The target is a ParB/Spo0J HTH domain-containing protein from Pseudomonas: MKGLPYQAVRDAVCAGATVPAPVLAEFRMALAGMRPYLAATVYEGLHQAGCMDIEIAAIVGRPIRHVRSLLEFAKAPQQLVDLVANRKASLEASLRALRIAEESGRDVLAVLEEAAVQARPKKVRAGGQAIGTKAVVTKLLKSEVRRQLRQGLAGGADVVQIRADDAEQLLQALEKLASGTRRRA

The starting binder is a 65-residue minibinder: MSRVDVSGMTLREALREFRRRFGPYLSPDNPEFIEHFIEWARRNGADAERFEKFSDEEYRRAARQ

Computed backbone of the complex, before any changes:
């Protein structure tokens, strides 16, 4: 966790003290640039330091659902973490596999491989579309990416920053749309 | 995370403090809102039974204040 003021945040948490606002802002900025699989280890560290998941949400400045998802991922087997780190599996797919594996008692990697085979695009008819094109567009419109773009462009910046996890969601959505639209030529 | 003592607070005061701290990250409409509040209150000095006896409707009404 080099370059992240994690120890200062953790020390304040363990002491029951308020994290100073500048330290918190730096911490949140560092997390925003961090890929989610790495951020999950930071969230788990705060959990082990005694924070409830709602307290972690306030510290990192993210919704409770996001925090709970990363805490769940922090318990993943290393092989699954490696697949996410190497972009061989998405975080979303990995979380679904973890939940199914827990409910069924199955191996999470087997669940993930089975889901990947079932999700392979089938050939679609001419003029048709991949299932979920409208759903993918709707999900993007509701995402934090739209807010981040609007906020950055309102400031007149030549470069707009997007949180790493939101950027990954955007990339995955674009890849789904690209695979679904390649038959429209 | 700074500690707070809720042992002398009313439900309304405790919920107001909870919402002040966590409102941006947890909606009162979240079905787990009350569970999160009760867990936080216990860690911050509340007797376990003190806040658990209020109905869901009472919680929602107090949380919207």
């Amino acid at each position: 966790m080099k370059g992240l003021p994690y120890q200062a945040v953790r020390d304040a948490v363990c002491a029951g003290a308020t994290v100073p606002a500048p330290v918190l802002a730096e911490f949140r900025m560092a997390l925003a640039g961090m890929r989610p699989y790495l951020a999950a280890t930071v969230y788990e560290g705060l959990h082990q330091a005694g924070c409830m998941d709602i307290e972690i949400a306030a510290i990192v400045g993210r919704p409770i659902r996001h925090v709970r998802s990363l805490l769940e991922f922090a318990k993943a087997p290393q092989q699954l973490v490696d697949l996410v780190a190497n972009r061989k599996a998405s975080l979303e797919a990995s979380l679904r596999a973890l939940r199914i594996a827990e409910e069924s008692g199955r191996d999470v990697l087997a669940v993930l491989e089975e889901a990947a085979v079932q999700a392979r695009p089938k050939k679609v008819r001419a003029g048709g579309q991949a299932i979920g094109t409208k759903a993918v567009v709707t999900k993007l419109l509701k995402s934090e990416v739209r807010r981040q773009l609007r906020q950055g462009l309102a400031g007149g910046a030549d470069v707009v920053q997007i949180r790493a996890d939101d950027a990954e969601q955007l990339l995955q959505a674009l890849e789904k749309l690209a695979s679904g639209t390649r038959r429209r030529a | 995370m700074s500690r707070v003592d809720v042992s002398g607070m009313t439900l309304r005061e405790a919920l107001r403090e909870f919402r002040r701290r966590f409102g941006p990250y947890l909606s009162p409409d979240n079905p787990e809102f009350i569970e999160h509040f009760i867990e936080w209150a216990r860690r911050n000095g509340a007797d376990a039974e003190r806040f658990e006896k209020f109905s869901d409707e009472e919680y929602r009404r107090a949380a919207r204040q």

The site combines hydrophobic target residues (Met52, Ile54, Ala57, Ala58, Ile64) with charged ones (Asp53, Glu55, Arg68). The binder rests on it with Phe22 and Tyr25 of its first helix, Leu26 of the following loop, and one face of its second helix. Its N-terminal tail runs along target residues Gly16 to Thr18.

Every structure and outcome here is computed, and none is measured. Each mutant is built on, and compared with, the best binder so far, called the reference.

We begin with His36Tyr, in the binder's second helix, where the histidine rests against target Ile64. The mutation is predicted to be helpful and joins the reference. Tyrosine keeps that contact and also reaches target Asp53 and Ile54. Its larger ring may suit this partly hydrophobic surface better, though contact area need not be the whole explanation.

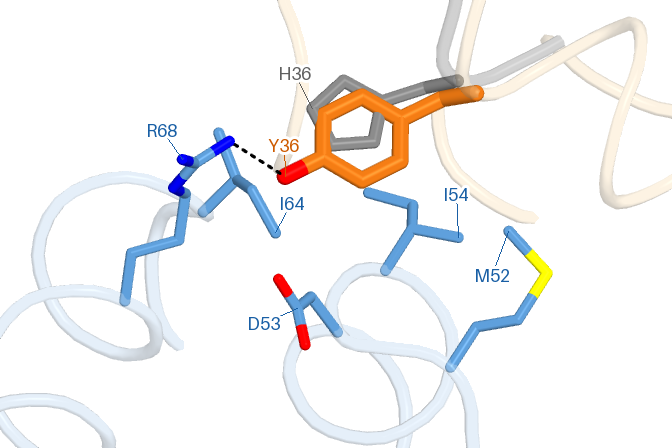
His36Tyr near target Asp53, Ile54 and Ile64, with the old side chain gray, the new one orange and the target's residues blue. Each close-up shows one of several predicted models, with close polar atoms joined by dashes; the description keeps to bonds found in a majority of the models.

Glu32Tyr, in the same helix, replaces a glutamate that forms a salt bridge with target Arg68. It is predicted to be very harmful. No reliable binding arrangement emerges, so there are no new contacts to read. Losing the charge pair may contribute, but that is only a guess.

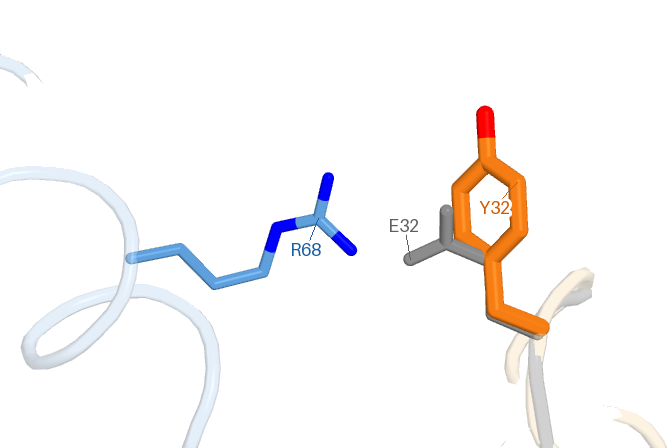
Glu32Tyr overlaid on the earlier design's pose, beside target Arg68.

Three loop mutations come together in Ser2Ala, Leu26Ile and Asn30Asp. Ser2 hydrogen-bonds to target Thr18, Leu26 lies against target Ile54 and Ile64, and Asn30 only grazes Ile64. The combination is predicted to be helpful, and all three are carried forward. Ala2 still touches Thr18, without the hydrogen bond, and Ile26 keeps both hydrophobic partners. Asp30 gains a salt bridge to target Arg68, while binder Tyr36 adds contact with target Met52 and a hydrogen bond to Asp53. The new charge pair is a plausible cause, but this mutant cannot apportion the credit.

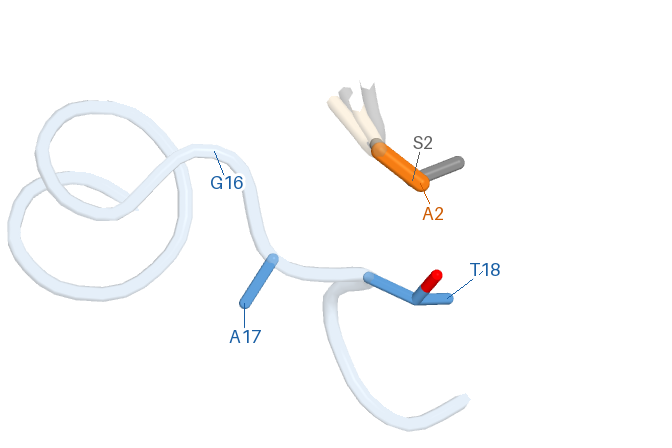
Ser2Ala beside target Gly16, Ala17 and Thr18.

Now consider Met1Tyr, Ala2Met and Tyr36Trp. Met1 makes a backbone hydrogen bond with target Ala17, Ala2 touches target Thr18, and Tyr36 spans target Met52, Asp53, Ile54 and Ile64. Together they are predicted to be very harmful. The binder shifts: Tyr1 meets target Glu55, Met2 finds no stable partner, and Trp36 retains only the two isoleucines. Binder Arg3 loses its backbone bond to target Gly16, and Asp30 its salt bridge. Added bulk at any of the three positions could be responsible.

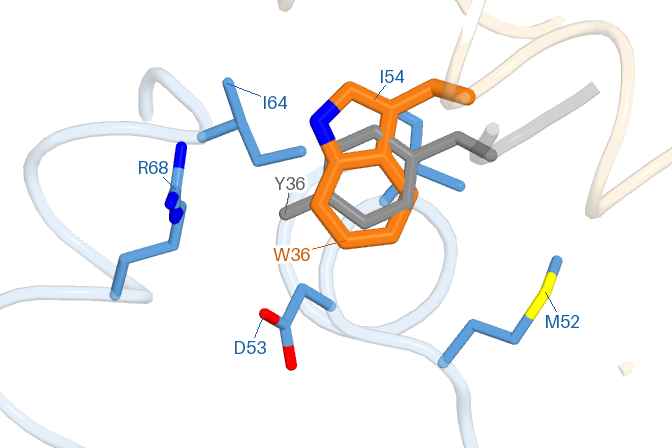
Tyr36Trp with target Met52, Asp53, Ile54 and Ile64.

Arg3His, Glu32Phe and Tyr36Glu alter, respectively, the residue bonded to target Gly16, a salt bridge to target Arg68 and the tyrosine hydrogen-bonded to target Asp53. This set is predicted to be harmless, with no gain, so the reference stands. His3 loses steady contact, Phe32 leans on Arg68, and Asp30's salt bridge disappears. Glu36 sits near the like charge of Asp53, but touches target Met52, Ile54 and Ile64 and hydrogen-bonds to the Ile54 backbone. Gains may be offsetting losses. Evidently neither salt bridge to Arg68 is indispensable in the model.

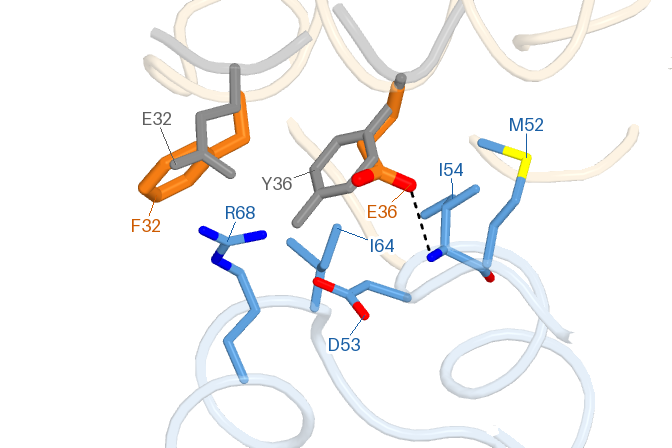
Tyr36Glu and Glu32Phe with target Asp53, Ile54, Ile64 and Arg68.

Glu32Tyr returns on its own, now with Asp30 present and Glu32 still paired with target Arg68. It is predicted to be severely harmful. The binder adopts a different pose, with Tyr32 against target Pro63. The glutamate may help to select the original pose, although the preceding mutant manages with phenylalanine here.

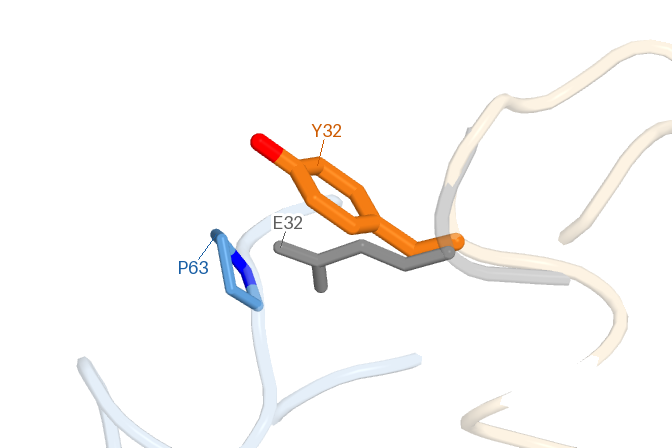
Glu32Tyr near target Pro63, with the old binder overlaid on the new pose.

Met1Phe and Trp40Arg change the tail residue bonded to target Ala17 and a second-helix tryptophan that covers target Met52. The pair is predicted to be very harmful. Phe1 forms a backbone hydrogen bond with target Val19 and touches Val19, Glu55, Ala58 and Ile59, while binder Arg3 lets go of Gly16. Arg40 stays on Met52 and adds a salt bridge to target Glu55. These attractive contacts do not explain the result. The rearranged tail or the missing tryptophan ring may cost more than they supply.

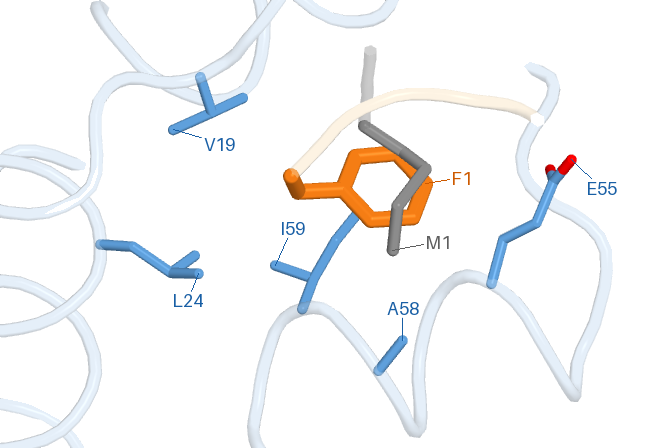
Met1Phe with target Val19, Glu55, Ala58 and Ile59, the old binder overlaid on the new pose.

Ala2Ser restores the original residue where alanine touches target Thr18. The reversal is predicted to be harmless but no improvement, and alanine stays. Ser2 merely brushes target Gly16, Ala17 and Thr18, and binder Arg3's backbone bond is lost. This suggests that the earlier three-mutation gain comes from Ile26, Asp30 or both.

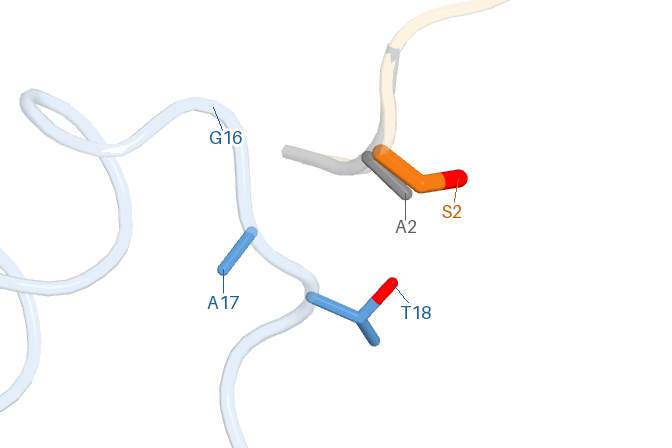
Ala2Ser alongside target Gly16, Ala17 and Thr18.

Take Tyr25Lys, Glu32Asp and Glu39Asp together. Tyr25 lies over target Ala57, Ala58 and Gly61, with a backbone hydrogen bond to Ile64. Glu32 pairs with target Arg68, and Glu39 touches target Met52. The mutant is predicted to be very harmful, and the model cannot place it with confidence. Lysine probably covers the flat patch of small residues less well than a ring, and both aspartates have shorter reach, but these effects cannot be separated.

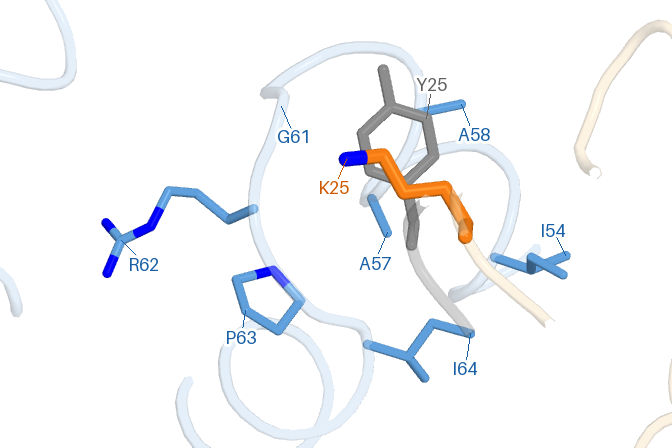
Tyr25Lys with target Ala57, Ala58, Gly61 and Ile64.

Tyr36Leu removes the ring that contacts target Met52, Asp53, Ile54 and Ile64, along with its hydrogen bond to Asp53. It is predicted to be harmless, and the reference is unchanged. Leucine touches only Ile64, much as the original histidine does. Tyrosine's extra contacts therefore seem dispensable in this background, and they do not fully explain its advantage over histidine.

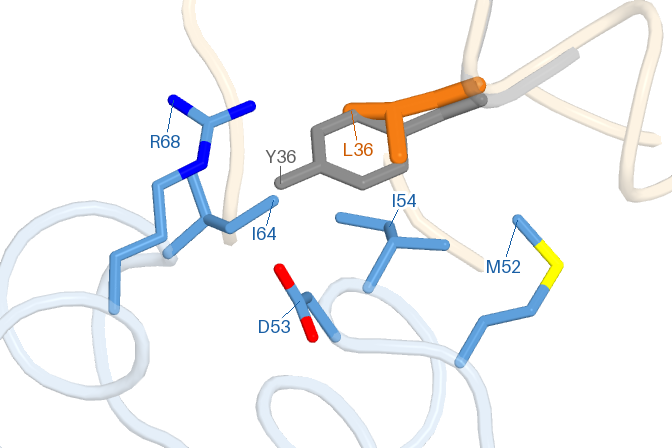
Tyr36Leu with target Met52, Asp53, Ile54 and Ile64.

In Ala2Pro, Leu15Val and Glu32Tyr, the old residues are the alanine on target Thr18, a first-helix leucine with no steady target contact, and the glutamate paired with target Arg68. The three are predicted to be strongly harmful. The pose changes, Tyr32 meets target Pro63 and Arg147, and neither Pro2 nor Val15 holds the target. Glu32Tyr alone also moves this reference toward Pro63, so it could suffice to explain the loss.

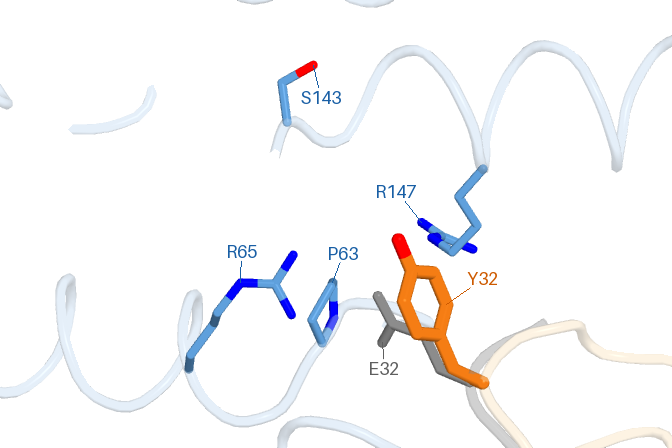
Glu32Tyr near target Pro63 and Arg147, with the old binder overlaid on the new pose.

Ala48Pro and Glu49Gly fall in a binder loop where neither residue has a lasting contact with the target. They are predicted to be helpful, and both enter the reference. The new residues make no steady contact either, so the interface offers no explanation. Proline restricts the backbone and glycine allows unusual angles, so together they may favor a turn that supports the fold.

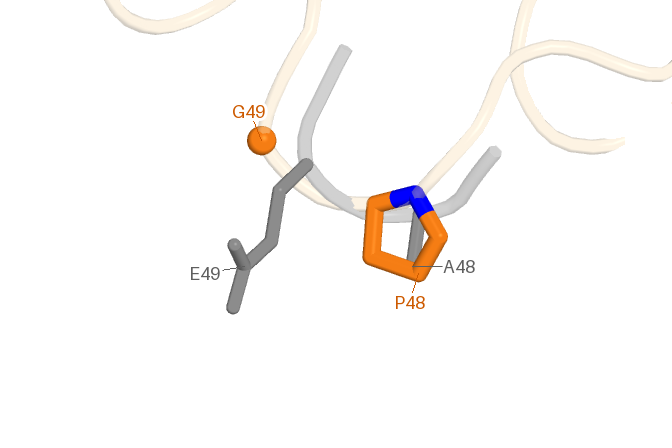
Ala48Pro and Glu49Gly, with no target residue close enough to be drawn.

Ala2Gly removes a methyl group from a residue that now only skims target Gly16, Ala17 and Thr18. It is predicted to be harmless, without benefit, and is not kept. Gly2 makes a backbone hydrogen bond to Thr18. With alanine, serine and glycine faring alike, this side chain probably contributes little.

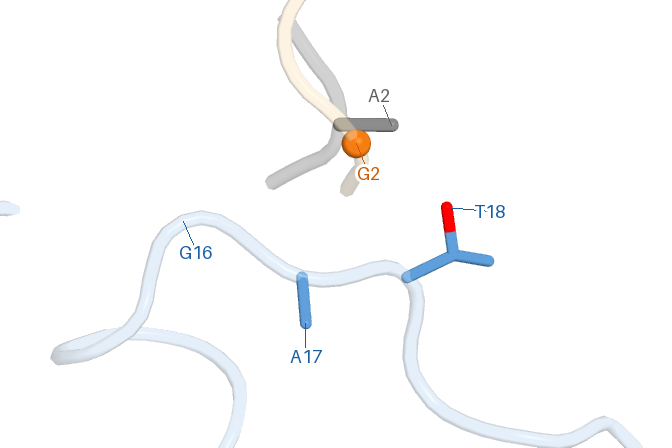
Ala2Gly next to target Gly16, Ala17 and Thr18.

Ala2Ile, Phe18Leu and Glu39Tyr combine that same tail position, a first-helix phenylalanine that grazes target Ile54, and the glutamate against target Met52. This combination is predicted to be very harmful, with no dependable pose. Leucine may weaken the binder's own packing, or the larger residues at 2 and 39 may crowd the interface. None can be singled out.

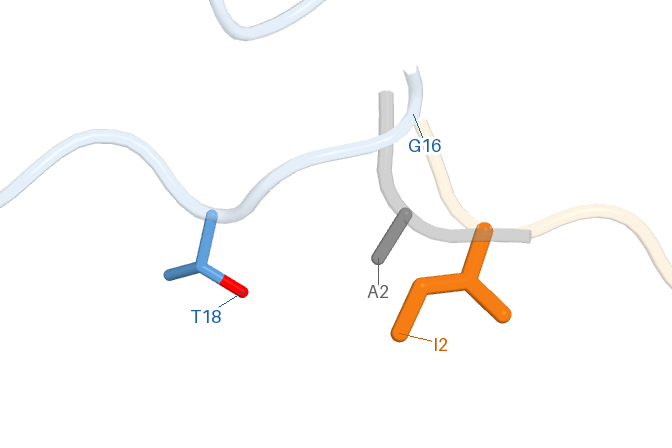
Ala2Ile near target Gly16 and Thr18.

Ile34Val shortens a second-helix residue that has no stable target contact. The change is predicted to be harmless, and the reference keeps isoleucine. Valine also stays clear of the target, and its similar branched shape presumably serves the fold about as well.

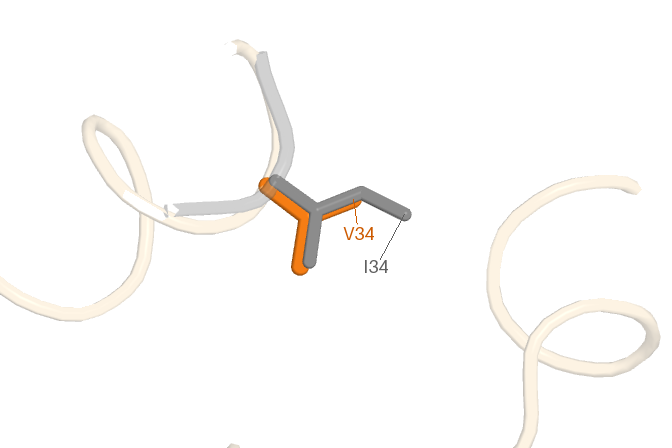
Ile34Val, with no target residue near enough to be drawn.

Ile26Phe puts a ring in place of the loop residue that sits against target Ile54 and Ile64. It is predicted to be harmful. Phenylalanine touches the same two residues, so the difference is probably one of shape: this spot seems to fit a branched aliphatic side chain better than a large, flat one.

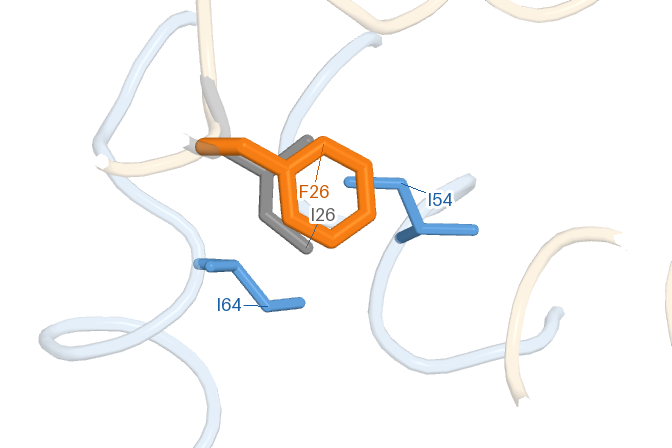
Ile26Phe against target Ile54 and Ile64.

Glu32Tyr is tried on the present reference, in which Glu32 has only slight contact with target Arg68. Here it is predicted to be harmless, though it brings no gain and is not adopted. Tyr32 rests against Arg68. With no salt bridge to give up, the mutation may cost less. Yet this reference differs from the previous one only at positions 48 and 49, so the contrast deserves caution.

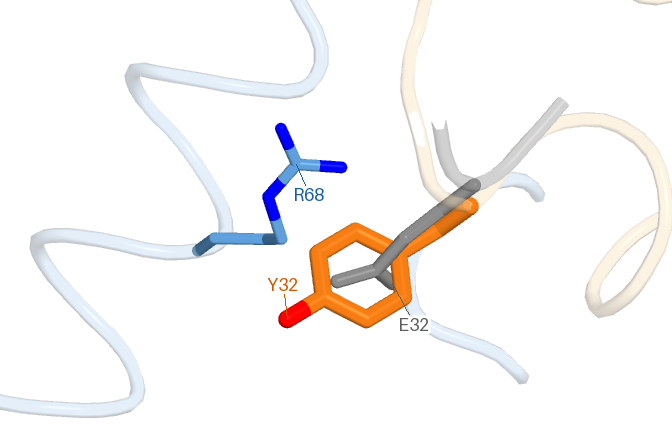
Glu32Tyr beside target Arg68.

The best design carries Ser2Ala, Leu26Ile, Asn30Asp, His36Tyr, Ala48Pro and Glu49Gly, and is predicted to bind far better than the start, with a confidently modelled interface: MARVDVSGMTLREALREFRRRFGPYISPDDPEFIEYFIEWARRNGADPGRFEKFSDEEYRRAARQ

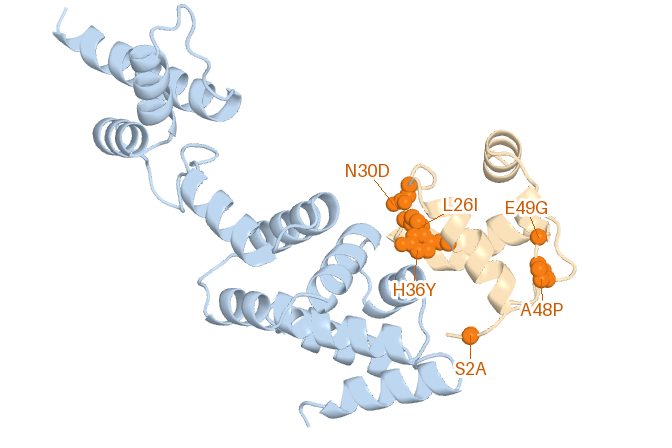
The final complex, with the target pale blue, the binder pale orange and the side chains that differ from the start as orange spheres.

For this target, the predictions favor a hydrophobic center with polar partners around it. Binder Phe22 covers target Ile54, Glu55 and Ala58, and Tyr25 covers Ala57, Ala58 and Gly61 while bonding through its backbone to Ile64. Rings are the cautious choice at both, although neither is tested alone. Position 26 favors a branched aliphatic residue against target Ile54 and Ile64. At position 36, tyrosine is preferred to histidine and ends up hydrogen-bonded to target Asp53 and Arg68, though leucine is tolerated.

At the rim, the favored design places acidic Asp30 opposite target Arg68. Binder Glu39, Trp40 and Arg43 surround target Met52, with Arg43 also bonding to the Gly50 backbone and pairing with Glu55. Small residues suit binder position 2, and the Pro48 and Gly49 pair is favored away from the interface.

The predictions argue against phenylalanine at 26, and against tyrosine at 32 wherever the glutamate pairs with target Arg68. Bulkier residues at 1 and 2, tryptophan at 36, and replacements of Phe18, Tyr25, Glu39 or Trp40 are also suspect, but their poor predicted outcomes all come in combination with other mutations.